# Side-chain edits in a minibinder against a putative gamma-glutamylcyclotransferase

An aspartate on a target loop stands out at this site, surrounded in the starting complex by lysine, arginine and tyrosine side chains of the binder. The target is a putative gamma-glutamylcyclotransferase from Thermomonosporaceae, possibly a single domain of it, and the binder is a helical protein of 89 residues. All structures and binding effects described here are computed, and none is measured.

Target sequence: MASSNGDDRRARAAGAGAGDGARDEREGLFVYGTLRFPEVLAVLLGRVPRLEPARAPGWRVRALPGVVYPGLVPDPACTADGTLILGLSEAEQRLLDAFEGDLYERRRLALEDGRHGWAYIWRGRTEPRDWDLAGFAERHLAAYVDGCRIWRARHERAMGLGREDHRAVLRGVARGGPDSPGIGAEHERGMEPRA

Starting binder: MSLLEELIRRALGNPNYYKEKFVIFELVSELSPEQRAEVVREVREAKRRGEIAEDKEERRKRIREAEGEEDLKIELILYALAQLVAELQ

A model of the two together, with the target as the first chain:
Amino acid sequence: MASSNGDDRRARAAGAGAGDGARDEREGLFVYGTLRFPEVLAVLLGRVPRLEPARAPGWRVRALPGVVYPGLVPDPACTADGTLILGLSEAEQRLLDAFEGDLYERRRLALEDGRHGWAYIWRGRTEPRDWDLAGFAERHLAAYVDGCRIWRARHERAMGLGREDHRAVLRGVARGGPDSPGIGAEHERGMEPRA
Amino acid sequence: MSLLEELIRRALGNPNYYKEKFVIFELVSELSPEQRAEVVREVREAKRRGEIAEDKEERRKRIREAEGEEDLKIELILYALAQLVAELQ
Repeated sequence: MASSNGDDRRARAAGAGAGDGARDEREGLFVYGTLRFPEVLAVLLGRVPRLEPARAPGWRVRALPGVVYPGLVPDPACTADGTLILGLSEAEQRLLDAFEGDLYERRRLALEDGRHGWAYIWRGRTEPRDWDLAGFAERHLAAYVDGCRIWRARHERAMGLGREDHRAVLRGVARGGPDSPGIGAEHERGMEPRA
Repeated sequence: MSLLEELIRRALGNPNYYKEKFVIFELVSELSPEQRAEVVREVREAKRRGEIAEDKEERRKRIREAEGEEDLKIELILYALAQLVAELQ
């Protein structure tokens, strides 16, 4: 739900920051893993939003079993390094929520500099090691960005086109028109498998 | 083996599992309309049998309780399939 906690009190307490501070009234999104990369944000959002360094005391960024993306978990002895994304619209926030899915719990965190930010919290098991940001960038980022681009195309078409163009959305790369015979056609030829 | 089971098996075999949605999206995109309809039906049946959680909090609980890499991957794959099927409706 869109109950953002970036109210006027926060903006006024900060003295409305820079002259553009009014556009940043919402509390930001604290990201610590794959969303820290501008390349990922660019393909998901169509732009790179305002990014500022941030740290979250009491949290730790851990590797997850068998997947390349991390989880943020409580750890009173640690401070998680991250990035605060500012100026996200409601539509952009909903898109990122859809991208992260229900796998994570959204939670408001206190940041080291006194600000607050929303974060995607992992509640499952983790590996007994910290997530390796530099290693991810080196080994996985390019393929991950490609996956994000394809996911975004599918998501955007699903939101705009409904059910009749599902195959084109699922392929993403094909960019075929809604009338592609192998996808939405209901007559006998359209029912035959591609095999 | 059912088409759903085959999709799960193929997704589990991906050695560089970047995100379950990416893998499932690609695999389902190669299916014919008849095969997609079969997957939708199988996912609905799996939901009725309780093999795929229908509720968001139940999905999170199963992910939290997964005991190892393969079990976590299976839960993530099932979640991605359930989400994809919901989008096809």

Each round edits the baseline, meaning the best binder so far, and is compared with it.

## 1. K56H and R64S

With K56H and R64S, predicted binding is reduced. In the baseline, these helix 4 residues rest against target Asp102 and Arg123, respectively. The variant cannot be placed reliably, so its contacts are unknown. Shortening both side chains may cost surface contact, and neither edit is kept.

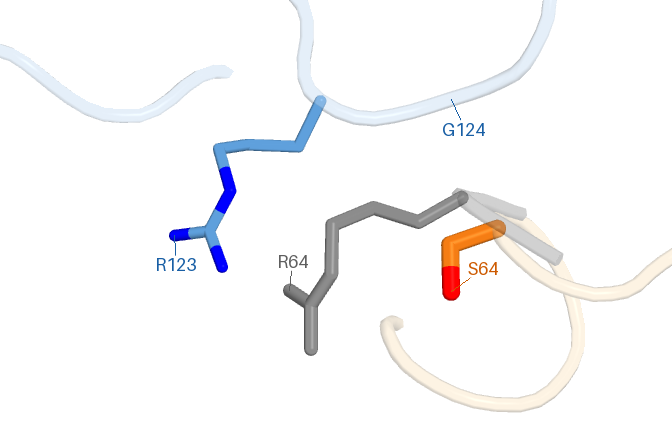
R64S near target Arg123 and Gly124, with the old side chain in gray, the new one in orange and target residues in blue. The close-ups each come from a single predicted structure, whose polar contacts are dashed; the text follows the consensus of the predictions, so the two can differ.

## 2. V28Y and R60N

The pair V28Y and R60N is disfavored by the calculation. Binder position 28, in helix 2, makes no lasting contact as either residue. Binder Asn60 keeps the arginine's hydrogen bond to the backbone of target Asp102, but loses the packing and salt bridge. The binder also moves, giving up contacts with target Leu170 and Arg163. Asparagine may offer too little surface here, and the baseline stands.

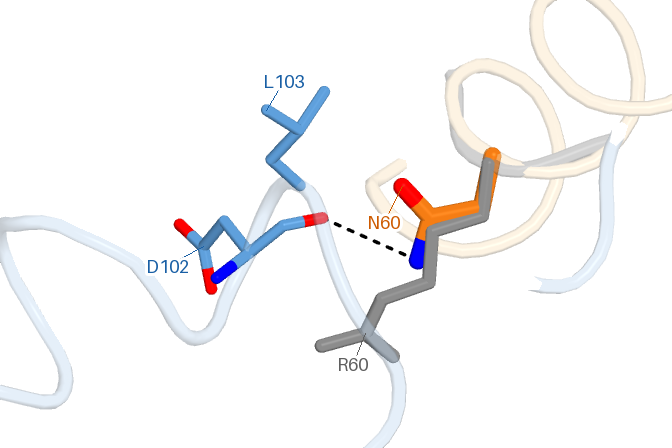
R60N with target Asp102 and Leu103, the old binder superimposed on the new pose.

## 3. R59L and I63V

When R59L is combined with I63V, computed binding goes down sharply. In baseline helix 4, Arg59 forms a salt bridge with target Asp102 and Ile63 lies against target Trp122. Leucine cannot pair with a carboxylate, and valine has less reach. Either could matter, but the variant's position is too uncertain to tell. Both edits are dropped.

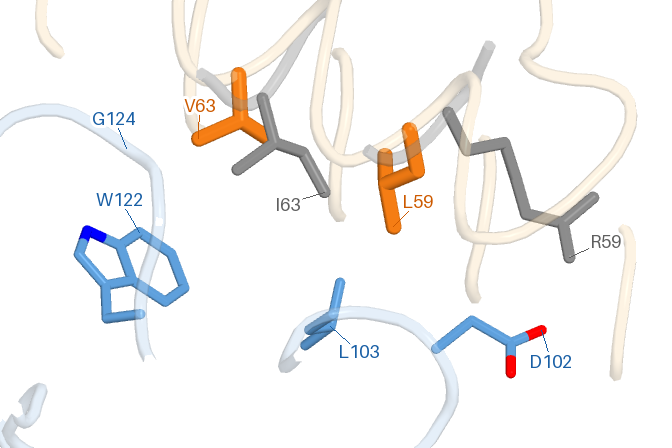
I63V and R59L with target Asp102, Leu103, Trp122 and Gly124, the variant superimposed on the earlier pose.

## 4. F25K and K56R

F25K and K56R make predicted binding much weaker. Binder Phe25, in helix 2, normally contacts target Arg154 and Leu170. Lysine would trade that ring for a positive charge beside an arginine, which looks more disruptive than the conservative change near target Asp102. No dependable complex emerges to support this reading, and the pair is discarded.

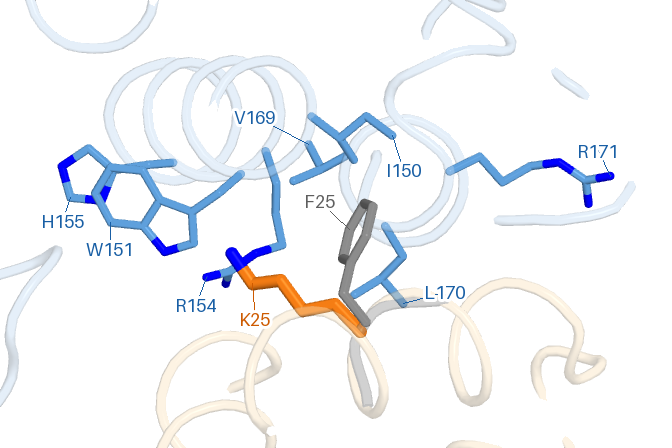
F25K among target residues including Trp151, Arg154 and Leu170, the variant overlaid on the earlier pose.

## 5. Y18M and E20F

Predicted affinity decreases with Y18M and E20F. The binder's loop residue Tyr18 lies against target Val68, His140 and Ala143, whereas Met18 meets Gly147 instead. In helix 2, Phe20 only grazes target Val67 and Tyr69, without the glutamate's hydrogen bond to Tyr69. The binder settles differently, and new contacts from its Asn16 apparently fail to compensate. The baseline is retained.

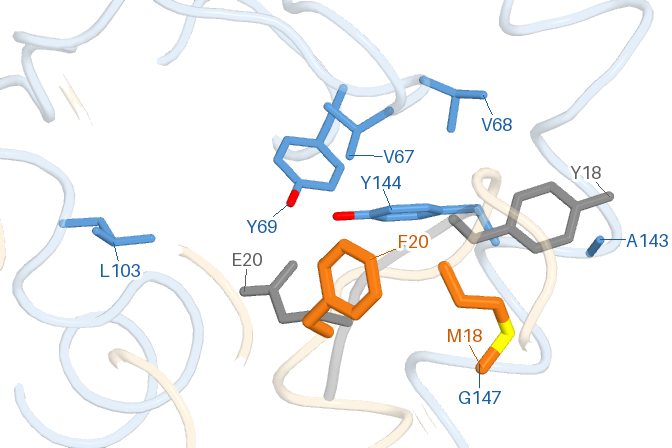
Y18M and E20F near target Val67, Val68, Tyr69, Ala143 and Gly147.

## 6. Y17E and K21R

For Y17E with K21R, predicted binding is weaker. In the baseline, loop residue Tyr17 covers target Val67, and Lys21 in helix 2 hydrogen-bonds to the backbone of target Ala98 and Phe99. Glutamate is a poor partner for valine, and arginine's broader tip may not fit the lysine's place. Both ideas remain tentative because the variant has no well-defined placement. Neither edit is adopted.

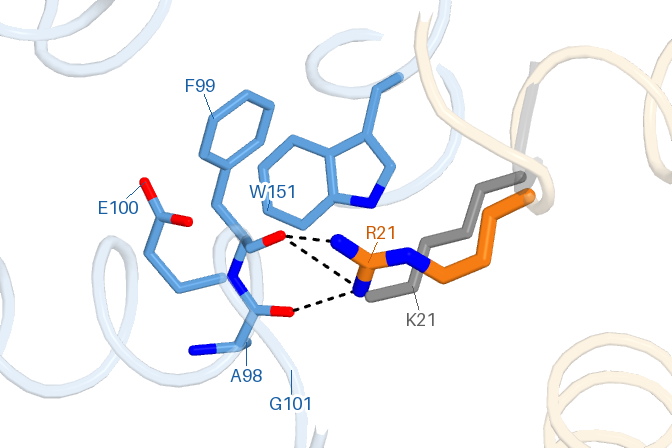
K21R beside target Ala98, Phe99, Glu100, Gly101 and Trp151.

## 7. K56R and E69R

K56R together with E69R is strongly disfavored by the calculation. Binder Glu69, in helix 5, sits against target Pro65 and Gly66, where a longer side chain of opposite charge may be hard to accommodate. The variant's geometry is unresolved, and since K56R also appears in round 4, it cannot be cleared of blame. The baseline stays.

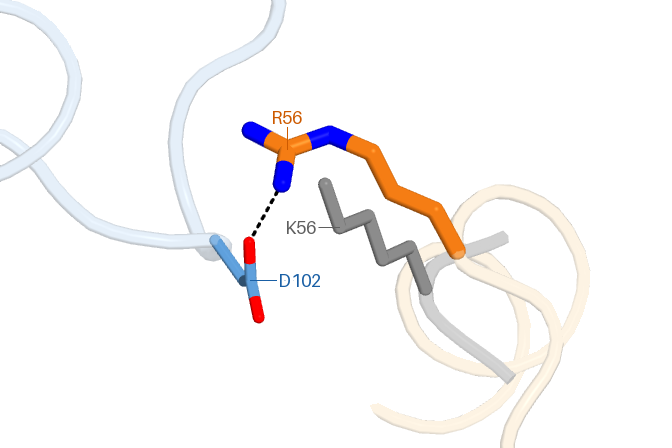
K56R next to target Asp102.

## 8. R60Y and I63L

With R60Y and I63L, computed binding goes up sharply. Binder Tyr60 gives up the arginine's interactions with target Asp102 and lies against Glu105 and Arg123. Binder Leu63 stays on target Trp122 and adds a backbone-to-backbone hydrogen bond with Arg125.

As the binder repositions, its Glu57 forms a salt bridge with target Arg123 and its Phe25 reaches Trp151, while its Lys56 leaves Asp102. A salt bridge from position 60 is thus dispensable in this setting. A broader fit of helix 4 against the target may explain the gain, though the two edits cannot be separated. Both enter the baseline.

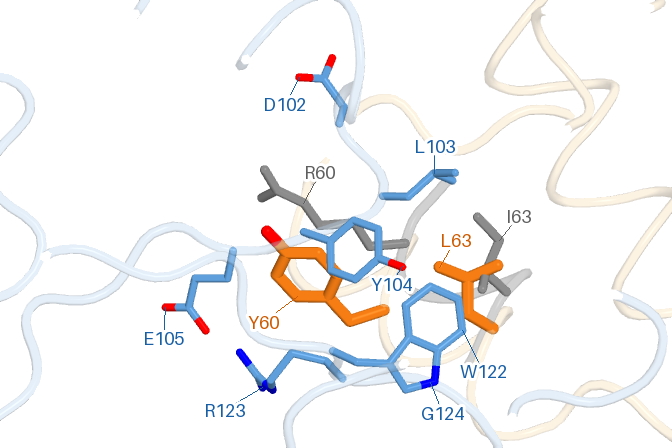
R60Y and I63L with target Asp102 through Glu105 and Trp122 through Gly124.

## 9. F22H and F25R

After F22H and F25R, predicted binding is greatly reduced. In the baseline, Phe22 in helix 2 nestles among target Phe99, Tyr144, Gly147, Cys148 and Trp151, while Phe25 meets Trp151, Arg154 and His155. Polar replacements probably suit this largely aromatic surface poorly, although no trustworthy arrangement is obtained. Both phenylalanines stay.

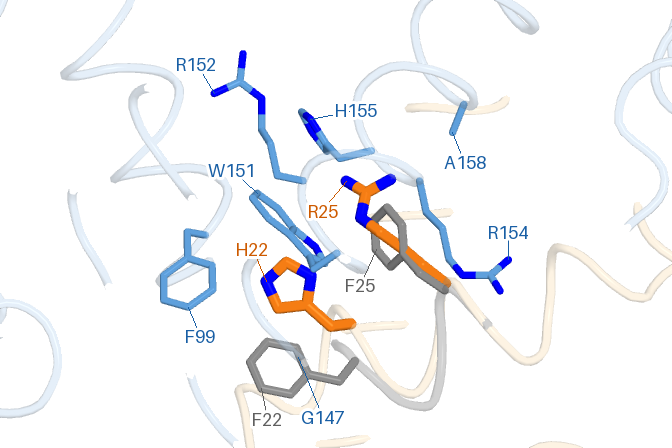
F22H and F25R near target Phe99, Gly147, Trp151, Arg154 and His155, the variant overlaid on the earlier pose.

## 10. F25R and L63A

Predicted affinity decreases steeply for F25R with L63A. Binder position 25 again brings a positive charge toward target Arg154, and alanine removes most of the side chain that covers target Trp122. The variant cannot be located with certainty, leaving the share of each edit unknown. Neither is carried forward.

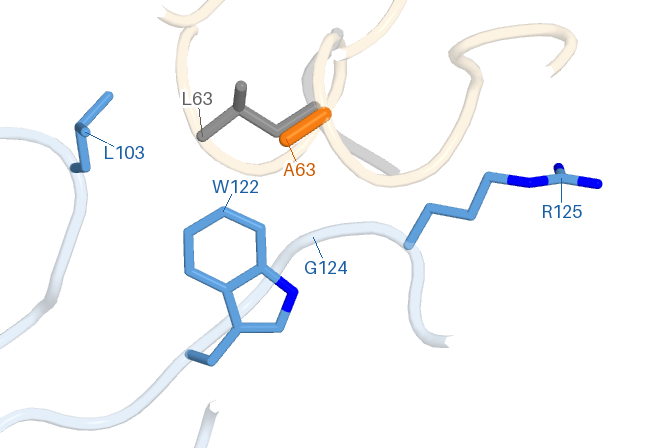
L63A with target Leu103, Trp122, Gly124 and Arg125, the variant superimposed on the earlier pose.

## 11. K19V and Y79H

The combination of K19V and Y79H is favored by the calculation. In the binder loop, Val19 keeps contact with target Tyr69 and Tyr144, but lacks the lysine's contact with Phe99 and salt bridge with Glu100. In helix 5, His79 remains on target Leu103 and adds a hydrogen bond to the Gly101 backbone.

The binder adjusts so that its Tyr18 pairs backbones with target Val68, although some other contacts lapse. A compact hydrophobic residue between tyrosines and the new hydrogen bonds may each help. The variant becomes the baseline.

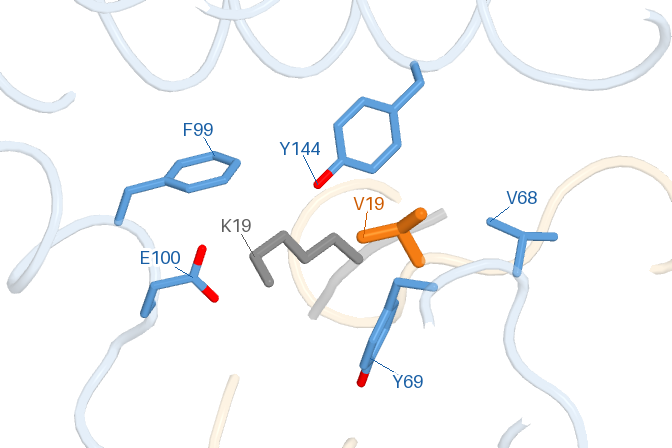
K19V with target Val68, Tyr69, Phe99, Glu100 and Tyr144.

## 12. R64A and A66S

R64A and A66S leave predicted binding far weaker. Binder Ala64 forms a backbone hydrogen bond with target Arg125, but loses the arginine's contact with Gly124. Binder loop position 66 bonds to Arg125 as either residue. The binder shifts, and its backbone pairing with target Val68 breaks. Removing a like charge near target Arg123 might be expected to help, so the local contacts explain this loss poorly. The edits are set aside.

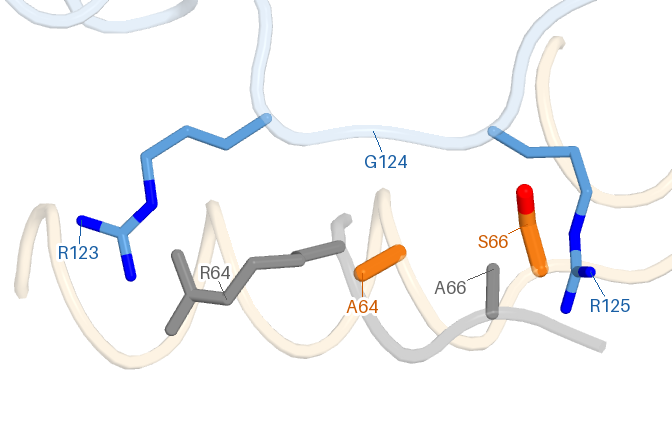
R64A and A66S beside target Arg123, Gly124 and Arg125.

## 13. Y18Q and L72F

Predicted affinity increases with Y18Q and L72F. Binder Gln18 preserves the backbone pairing with target Val68, lies against Val68 and Ala143, and hydrogen-bonds to the backbone of His140 and Tyr144. In helix 5, Phe72 extends the leucine's contact with target Pro65 to Leu64, Trp122 and Arg125. In the altered pose, binder Arg59 also makes a salt bridge with target Asp102.

The amide seems well matched to the exposed backbone, and the ring appears to fill space that leucine leaves open. Both edits join the baseline, with their separate contributions unknown.

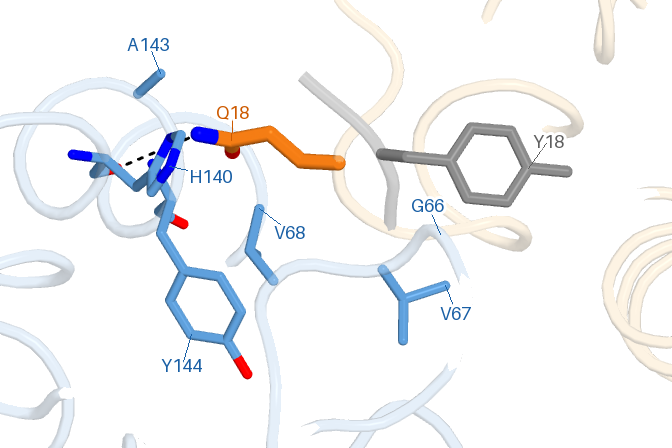
Y18Q with target Gly66, Val67, Val68, His140, Ala143 and Tyr144.

## 14. K56E and L76V

For K56E and L76V, computed binding goes down substantially. Binder Lys56 only brushes target Asp102, and Glu56 has no persistent partner. In helix 5, Val76 still meets target Leu103, yet the binder moves and loses hydrogen bonds from its Gln18 and Tyr60. Repulsion from the aspartate or looser packing could be responsible, but the local changes alone say little. The baseline holds.

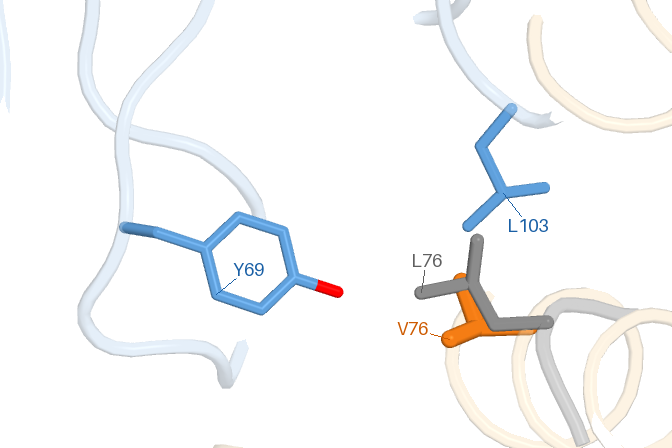
L76V with target Tyr69 and Leu103, the old binder overlaid on the new pose.

## 15. Q18R and K21E

With Q18R and K21E, predicted binding is markedly reduced. Binder Arg18 keeps none of the glutamine's contacts. Binder Lys21 hydrogen-bonds to the backbone of target Phe99 and lies against Phe99 and Trp151, whereas Glu21 merely skims Tyr69 and Leu103. A carboxylate cannot donate a hydrogen bond to a backbone carbonyl. A new salt bridge between binder Glu26 and target Arg154 apparently cannot offset these losses, and both edits are dropped.

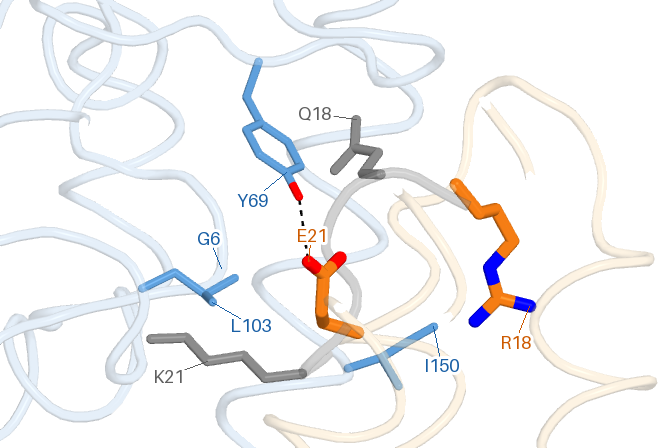
Q18R and K21E with target Gly6, Tyr69, Leu103 and Ile150, the old binder superimposed on the new pose.

## 16. F22Y and R64E

F22Y plus R64E is heavily disfavored by the calculation. Binder Tyr22 keeps target Phe99 and Gly147 and gains Trp151, but leaves Tyr144 and Cys148, suggesting that the pocket accommodates a hydroxyl poorly. Binder Glu64 loses the arginine's hydrogen bond to the target Arg123 backbone and its contact with Gly124, only just reaching Arg125. The displaced binder also loses contacts from its Gln18. The baseline is unchanged.

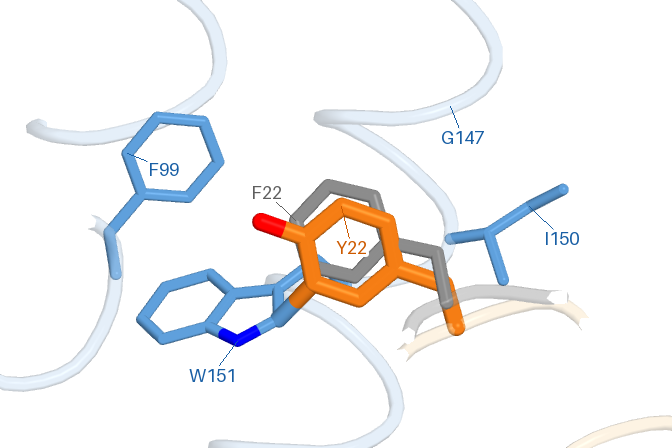
F22Y with target Phe99, Gly147, Ile150 and Trp151, the old binder overlaid on the new pose.

## The final design and what the target favors

The best design comes from round 13 and carries Y18Q, K19V, R60Y, I63L, L72F and Y79H. Its predicted binding is much stronger than that of the starting binder, and its interface is modelled with confidence.

Final binder: MSLLEELIRRALGNPNYQVEKFVIFELVSELSPEQRAEVVREVREAKRRGEIAEDKEERYKRLREAEGEEDFKIELILHALAQLVAELQ

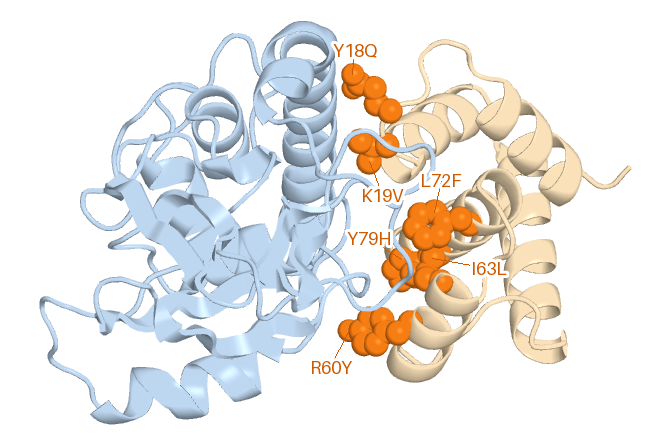
The whole final complex, with the target in pale blue, the binder in pale orange and side chains that differ from the start as orange spheres.

Because every edit comes paired with another, preferences at single positions are inferences. On the target's aromatic patch around Phe99, Tyr144 and Trp151, the predictions favor phenylalanine at binder position 22, with another at 25 against target Arg154. Nearby, they favor glutamine at binder position 18 and lysine at 21 to bond with target backbone, a compact hydrophobic residue at 19, and glutamate at 20 facing target Tyr69.

Around target Trp122 and Leu103, the favored binder has leucine at 63 and 76, phenylalanine at 72 and histidine at 79. Its Glu57 and Tyr60 engage target Arg123, its Arg59 pairs with target Asp102, and its Arg64 reaches the Arg123 backbone despite the like charge.

The predictions argue against polar rings at binder position 22, positive charge at 25, smaller side chains at 63 or 76, and replacing Lys21 or Arg64. Overall, they favor close hydrophobic packing and hydrogen bonds to the target backbone, even at the cost of an existing salt bridge.